# Substitutions in a nanobody directed at a ribosomal subunit interface protein

A site built from strand, helix and loop asks a binder to satisfy polar groups and cover nonpolar side chains on the same uneven surface, making up for the water it displaces. The site considered here, on the ribosomal subunit interface protein from the Patescibacteria group, is of this kind. All structures are models, and whether a substitution strengthens, weakens or maintains binding is computed rather than measured.

Target sequence: MQIIVKATNLDLTPAISDYIEAKIDPLGRFIKKFETKSEIKTEVEIARTTKHHRHGNIFYAEINLHLPRKILRAEHSDWDIRIAIDKARDKMQQEIKKYKEASTSMETTRKKVRKLRGK

Starting nanobody sequence: QVQLQESGGGLVQPGGSLRLSCAASGRISSNSTLGWFRQAPGKGREFVASILVRNGNTDYTDSVKGRFTISRDNAKNTMYLQMNNLKPEDTATYYCARAAFTTLSPSASQFAHWGQGTQVTVSS

Predicted structure:
């Protein structure tokens, strides 16, 4: 899994860089079966939002995962950049699960149709 | 955790050559971008050269193109900067740096891990 990171309006400190690597890299094991011809690209953005959001969550994390036929997207804003990363990652893991379940359901249906035709 | 250590700096006459080394301790992932930056007194850190670990693609600032060559030895976990035809304006502290990810532009803000620096002085 290739990971590309963009930081907007904040510095990518060693602590934040190590945190992203530790939290995002493990997603690769859930999508390994889709890397048959080429490596899957994952784009991560972390940002400090505009100054007008003084009363809200000022840190933002976004993950875009480029799977065959579909781009999965997850995002979260929080007061703490690490929490934003955590929750965006958790949402992405749920999106991967939904994608895998949809793919399996289609395979099961195709197998049933083939079995009926062979009779 | 990654730790970086530069070596190979020194005093050299104009037109001379130096080879800088950056030894890494710890894992350098295939997603990493490795780079050289330099800082002259009273100035910010300036990008010099970068190399992508994944495919070996390189980039250079215009003022060093054709004179400097970045390279990497995977077996030794070491990056190099070969500096030829050195000029007085190349005088600076040189830093090696690592970004854990592919960077979209070669700016210091994209690099999280830094060495302590090695001095290069070019004077007659």
């Amino acid at each position: 899994m290739q990971i590309i990171v963009k930081a907007t309006n904040l510095d990518l400190t060693p602590a934040i860089s190590d945190y992203i690597e530790a939290k995002i890299d493990p997603l690769g094991r859930f999508i390994k079966k889709f890397e048959t011809k080429s490596e899957i690209k994952t784009e991560v953005e972390i940002a400090r939002t505009t100054k007008h959001h003084r009363h809200g969550n000022i840190f933002y994390a976004e993950i875009n995962l480029h799977l065959p036929r579909k781009i999965l997207r997850a995002e979260h804003s929080d007061w703490d950049i690490r929490i934003a990363i955590d929750k965006a990652r958790d949402k992405m893991q749920q999106e991967i699960k939904k994608y895998k379940e949809a793919s399996t359901s289609m395979e099961t249906t195709r197998k049933k149709v083939r079995k009926l035709r062979g009779k | 955790q990654v730790q970086l250590q530069e070596s190979g700096g020194g005093l050299v006459q104009p037109g001379g050559s130096l080879r800088l080394s950056c030894a890494a301790s710890g894992r350098i992932s295939s997603n990493s971008t490795l780079g050289w930056f330099r800082q002259a007194p009273g100035k910010g850190r300036e990008f010099v050269a970068s190399i992508l670990v994944r495919n070996g693609n390189t980039d250079y600032t215009d003022s060093v193109k054709g004179r400097f060559t970045i390279s990497r030895d995977n077996a030794k976990n070491t990056m190099y900067l070969q500096m030829n035809n050195l000029k007085p304006e190349d005088t600076a502290t040189y830093y090696c740096a690592r970004a854990a990810f592919t960077t979209l532009s070669p700016s210091a803000s994209q690099f999280a891990h830094w060495g302590q620096g090695t001095q290069v002085t070019v004077s007659s």

Residues are numbered sequentially along each chain, not by an antibody scheme. Each step modifies the reference, meaning the best design so far. The first reference is the starting nanobody, which cannot be placed on the target with confidence.

Step 1. The N31D+A112P variant shows essentially unchanged predicted binding. In its model, P112 in CDR3 rests against target L12, T13, P14 and S17, where a loop runs into a helix, while D31 in CDR1 only grazes target M1. These contacts bring no evident advantage, and the starting design remains the reference.

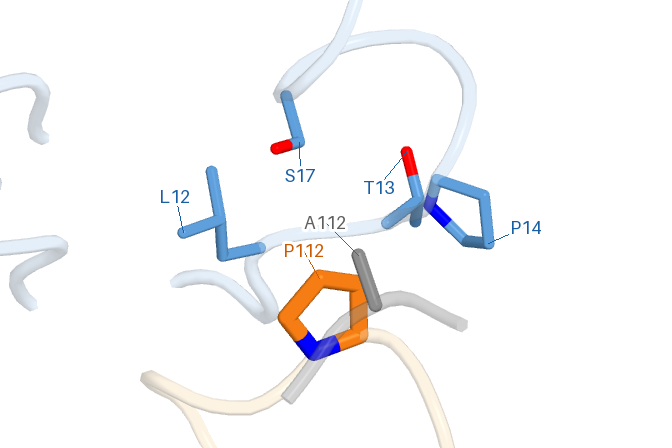
A112P beside target L12, T13, P14 and S17, with the old side chain in gray, the new one in orange and target residues in blue. Each close-up shows one of several predicted models, with close polar atoms joined by dashes; a bond that most other predictions lack is treated as absent in the text.

Step 2. The N31T+F101M variant's predicted affinity sinks below that of the reference. CDR1 exchanges an amide for a branched alcohol, and CDR3 exchanges an aromatic ring for a flexible thioether. Neither design has a reliable pose, so contacts cannot explain the decline. Both substitutions are dropped.

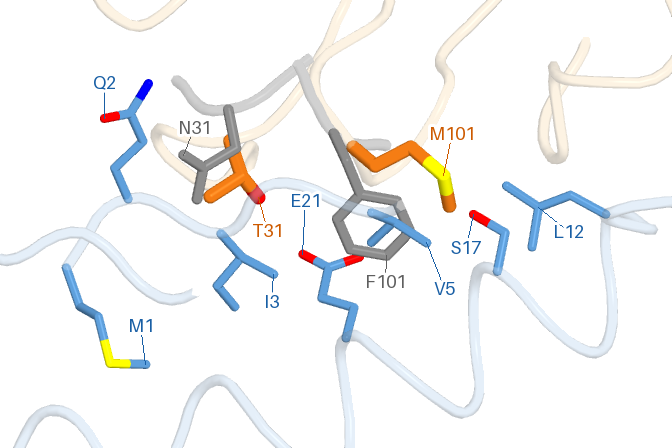
N31T+F101M with target M1, Q2, I3, V5, L12, S17 and E21.

Step 3. If F101H+A112H is engineered into this binder, the target is expected to find it a looser partner. Both CDR3 positions trade a nonpolar side chain for a polar imidazole, which is harder to strip of water. That cost may contribute, but the binding geometry is again uncertain. The reference stands.

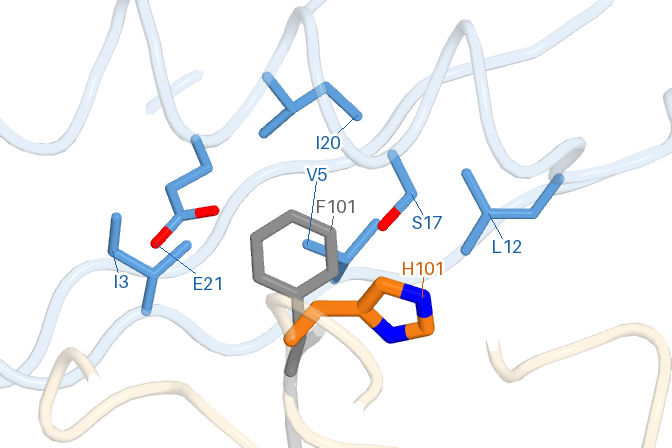
F101H with target I3, V5, L12, S17, I20 and E21.

Step 4. For the T102I variant, modelled binding to the target improves greatly. A defined pose appears, in which I102 in CDR3 packs against target Q2 and I4 and forms backbone-to-backbone hydrogen bonds with target I3 and V5, as a neighbouring strand would. Isoleucine keeps the strand-favoring β-branch of threonine but replaces its hydroxyl with hydrocarbon, which probably suits the surface beside target I4. This variant becomes the reference.

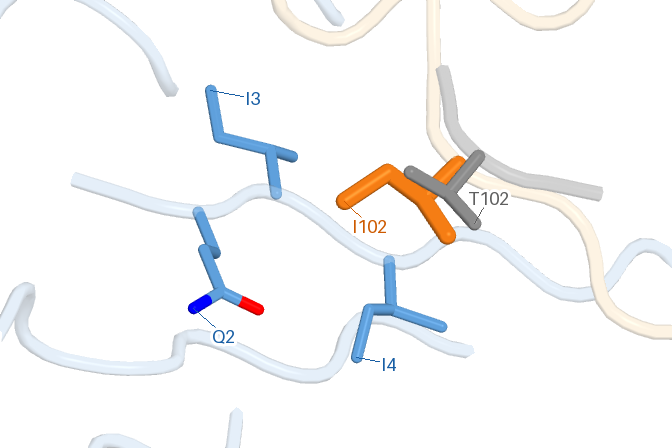
T102I with target Q2, I3 and I4.

Step 5. The A112G variant is predicted to show much weaker binding than the reference. Binder A112 sits against target L12, T13 and P14, whereas glycine scarcely reaches them. Removing the methyl group likely costs close packing and also makes the CDR3 backbone more flexible. Alanine is retained.

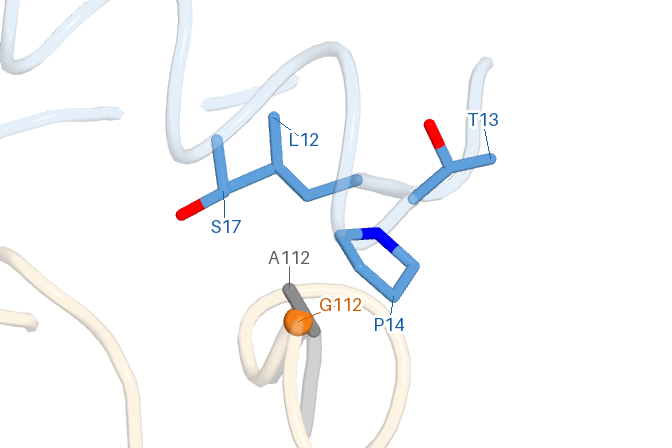
A112G with target L12, T13, P14 and S17.

Step 6. The R54Y+A112I variant shows far poorer computed binding. In the reference, R54 in CDR2 lies against target Q2 and forms a salt bridge with target E39; the variant has no dependable pose. Tyrosine cannot supply the positive charge, and isoleucine may crowd the space that A112 occupies beside target L12, T13 and P14. The effects cannot be separated, and neither substitution is kept.

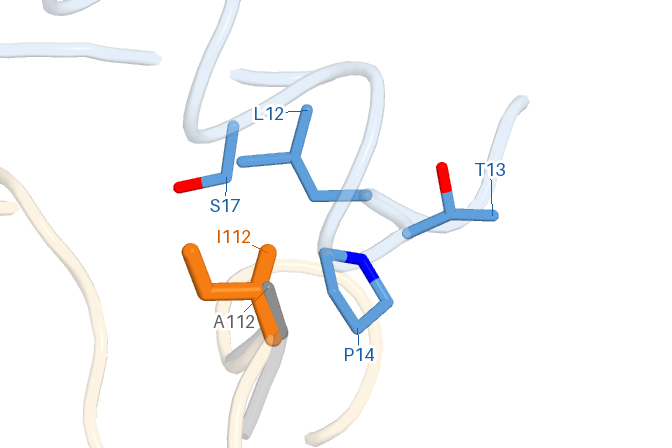
A112I, with the variant laid onto the reference pose, beside target L12, T13, P14 and S17.

Step 7. The Q110F+H113Y variant's predicted affinity falls far below that of the reference. Binder Q110, in CDR3, contacts target A7 and hydrogen-bonds to its backbone; phenylalanine touches target K6 and A7 but loses that bond. Y113 preserves the histidine's contact with target P14 and adds a hydrogen bond to target D18, yet binder A112 loses its packing on target L12 and T13. The losses apparently outweigh the gains, and the pair is discarded.

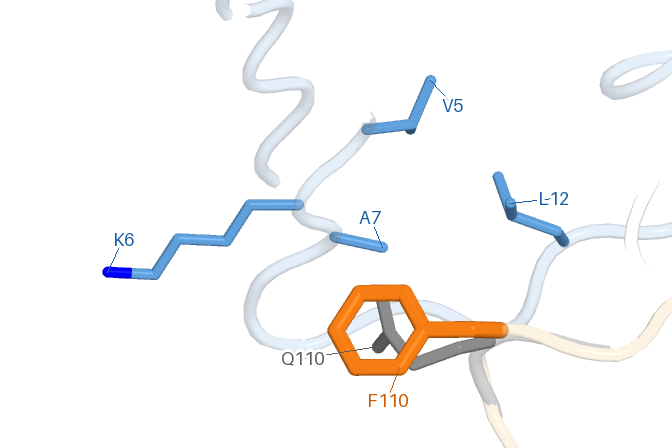
Q110F with target V5, K6, A7 and L12.

Step 8. With F101Y+I102F engineered in, the binder is expected to be a much looser partner. In the reference, F101 covers a largely nonpolar patch between target strand residues I3 and V5 and helix residues S17, I20 and E21, while I102 pairs with the strand. The variant cannot be placed reliably. Burial of the tyrosine hydroxyl, loss of the β-branch at 102, or both could be responsible. The reference is unchanged.

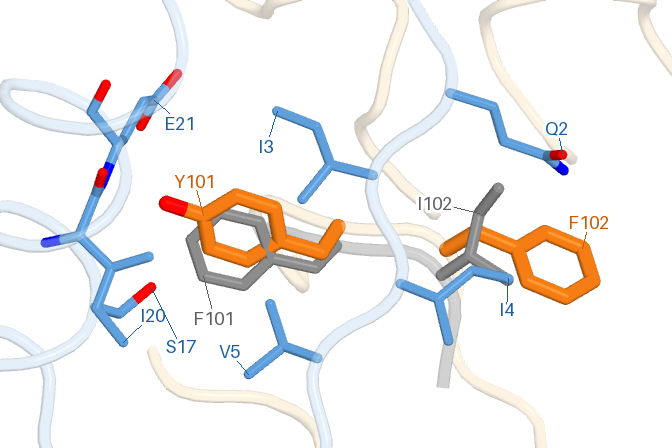
F101Y+I102F with target Q2, I3, I4, V5, S17, I20 and E21.

Step 9. For the I102P+T103K variant, predicted binding deteriorates. Proline has no backbone NH for strand pairing and keeps no stable contact with the target, while binder residue 103 moves from brushing target V5 to brushing S17. The pose shifts, so that binder R27 forms a salt bridge with target D25 and A100 settles on target S17 and E21. Meanwhile, binder S109 loses its hold on target D11 and L12, and Q110 its hydrogen bond to target A7. Disrupted strand pairing is a plausible cause, and the variant is set aside.

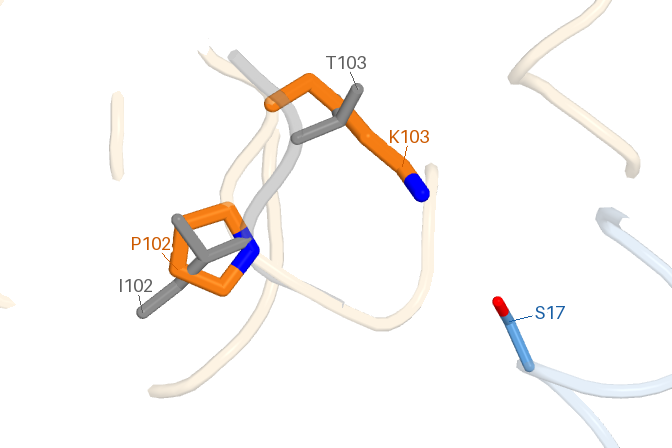
I102P+T103K near target S17, with the old binder laid onto the new pose.

Step 10. The A100P variant is expected to bind far more weakly than the reference. A100, in CDR3, only skims target S17 and E21. Proline makes fuller contact with S17, but binder A112 loses its packing against target T13 and P14. The rigid ring may reshape the loop in a way that the alanine at its other end accommodates poorly. The reference stays as it is.

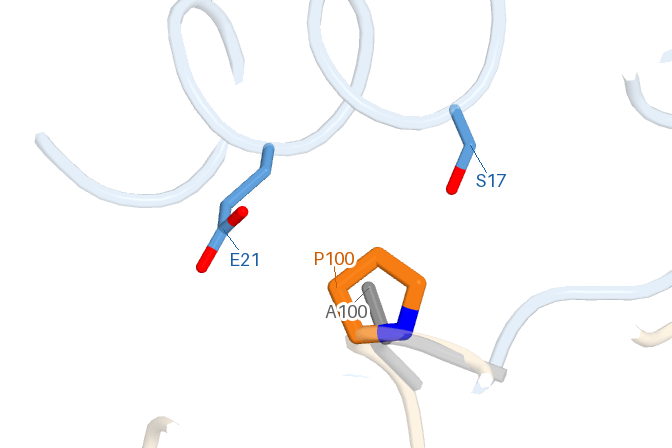
A100P with target S17 and E21.

Step 11. The Q110G variant shows much poorer predicted binding. The side chain that rests on target A7 is removed, and the pose becomes uncertain. Together with step 7, this suggests that the glutamine's hydrogen bond to the A7 backbone is an important anchor, although the flexibility of glycine may also contribute. Glutamine is retained.

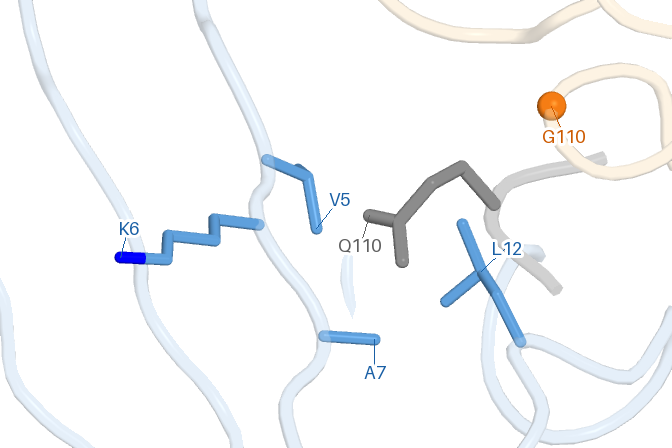
Q110G with target V5, K6, A7 and L12.

Step 12. The A100F+I102Y variant's computed affinity drops below that of the reference. F100 takes over the target patch of I3, V5, S17, I20 and E21, while binder F101 gives up S17, I20 and E21 and gains target L12. Y102 keeps the contact with target Q2 and the backbone bond to I3, but lacks the packing on I4 and the bond to V5. Although binder H113 gains a hydrogen bond to target D18, one ring seems merely to displace another while the strand pairing shortens. Neither substitution is carried forward.

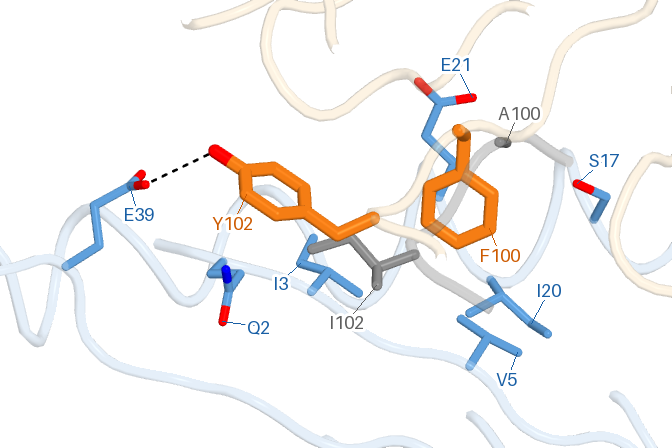
A100F+I102Y with target Q2, I3, V5, S17, I20, E21 and E39.

Step 13. If L104V+S105E is engineered into this binder, the target is predicted to find it a tighter partner. In the reference CDR3, L104 grazes target I4 and S105 has no consistent partner. In the variant, V104 packs against target K6 and E105 forms a salt bridge with it. Lysine offers both a hydrocarbon stem and a charged tip, so the pair plausibly complements the whole side chain, though neither substitution can be credited alone. Both join T102I in the new reference.

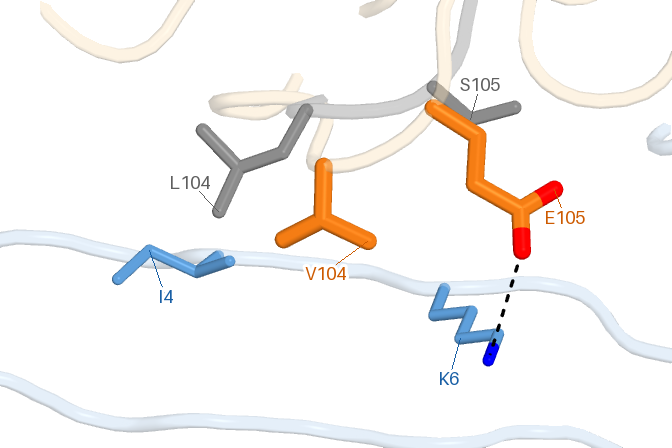
L104V+S105E with target I4 and K6.

Step 14. For the Q110W+H113D variant, modelled binding deteriorates sharply. The reference holds target A7 through Q110 and target P14 through H113, whereas the variant has no trustworthy pose. The bulky indole probably cannot reproduce the glutamine's hydrogen bond, and aspartate may be repelled by nearby target D18. Both substitutions are rejected.

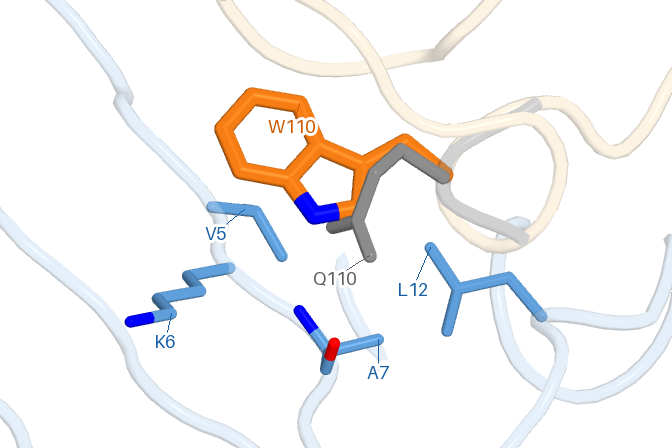
Q110W, with the variant laid onto the reference pose, beside target V5, K6, A7 and L12.

Step 15. The A112G variant, now made from the step 13 reference, is predicted to show much weaker binding than that design. Packing on target L12, T13 and P14 gives way to glancing contact with these residues and S17, and the salt bridge from binder E105 to target K6 disappears. Binder R98 gains a salt bridge with target E21, A100 packs against that glutamate, and H113 hydrogen-bonds to target D18, but these gains evidently do not compensate. The reference is kept.

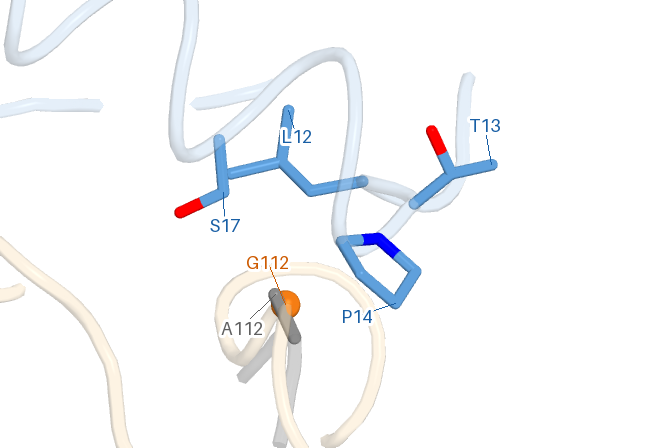
A112G beside target L12, T13, P14 and S17.

Step 16. The R98K+I102T variant shows far poorer computed binding. In the reference, R98 in CDR3 hardly reaches target E21, whereas I102 lies along target Q2, I3 and I4 and bonds to the backbone of I3 and V5. The variant has no settled pose. Because I102T reverses step 4, it is the likelier cause, although R98K may share in the loss. Neither is adopted.

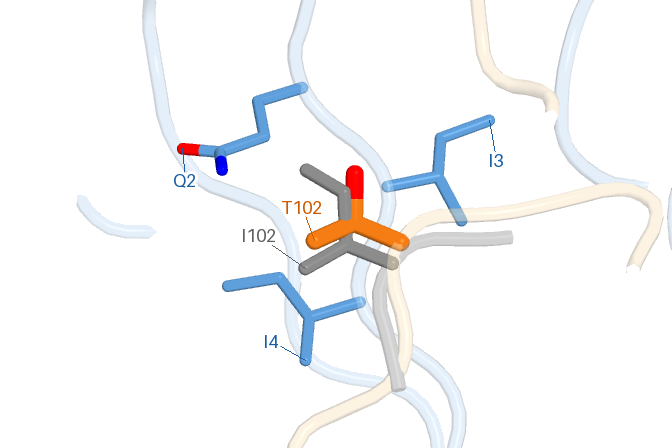
I102T with target Q2, I3 and I4.

Step 17. The A100P+A112G variant's predicted affinity rises above that of the reference. P100 packs against target S17 and E21, which alanine only skims, while G112 trades packing on target L12, T13 and P14 for light contact with these and S17. Binder F101 exchanges target E21 for the nonpolar L12, H113 gains a hydrogen bond to target D18, and the salt bridge from E105 to target K6 survives. Each substitution alone is strongly unfavorable, although A100P alone is tested only on an earlier reference. One interpretation is that glycine provides the room or flexibility needed by the loop shape that proline imposes. The pair is carried forward.

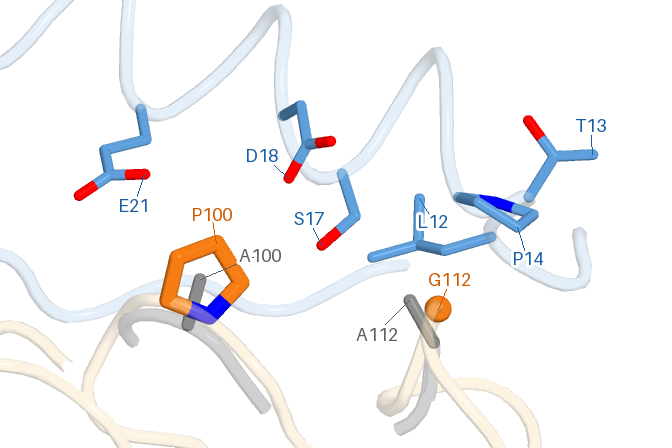
A100P+A112G with target L12, T13, P14, S17, D18 and E21.

The best design overall is the step 17 variant, which carries A100P+T102I+L104V+S105E+A112G, all in CDR3. Its interface is modelled with confidence, and its predicted binding is far better than that of the starting nanobody.

Final sequence: QVQLQESGGGLVQPGGSLRLSCAASGRISSNSTLGWFRQAPGKGREFVASILVRNGNTDYTDSVKGRFTISRDNAKNTMYLQMNNLKPEDTATYYCARAPFITVEPSASQFGHWGQGTQVTVSS

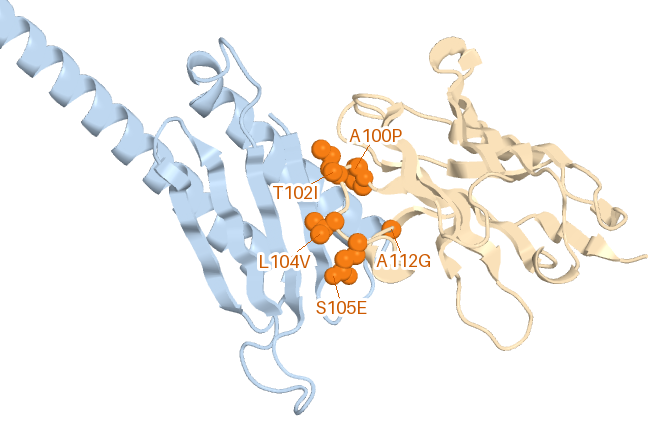
The whole final complex, with the target in pale blue, the binder in pale orange and side chains that differ from the start as orange spheres.

The predictions favor a binder whose CDR3 pairs with the target's N-terminal strand and covers the adjacent helix. Position 102 is best served by nonpolar, β-branched isoleucine, with its backbone bonded to target I3 and V5. Position 101 suits a phenyl ring lying on target I3, V5, L12, S17 and I20, and position 110 suits a glutamine that reaches the backbone of target A7. A compact nonpolar residue at 104 together with an acid at 105 complements target K6.

Further contacts surround this core in the final model, though no step isolates their contributions. Binder N31 hydrogen-bonds to the backbone of target M1 and I3, R54 pairs with target E39, S109 bonds backbone to backbone with target L12, and H113 engages target P14 and D18.

The predictions disfavor threonine at 102 and glycine at 110. Variants with proline or an aromatic ring at 102, an aromatic ring at 110, or methionine, histidine or tyrosine at 101 also fare worse, although each carries a second substitution. Positions 100 and 112 are best chosen together: alanine at both is workable, P100 with G112 is preferred, and either substitution without the other is to be avoided.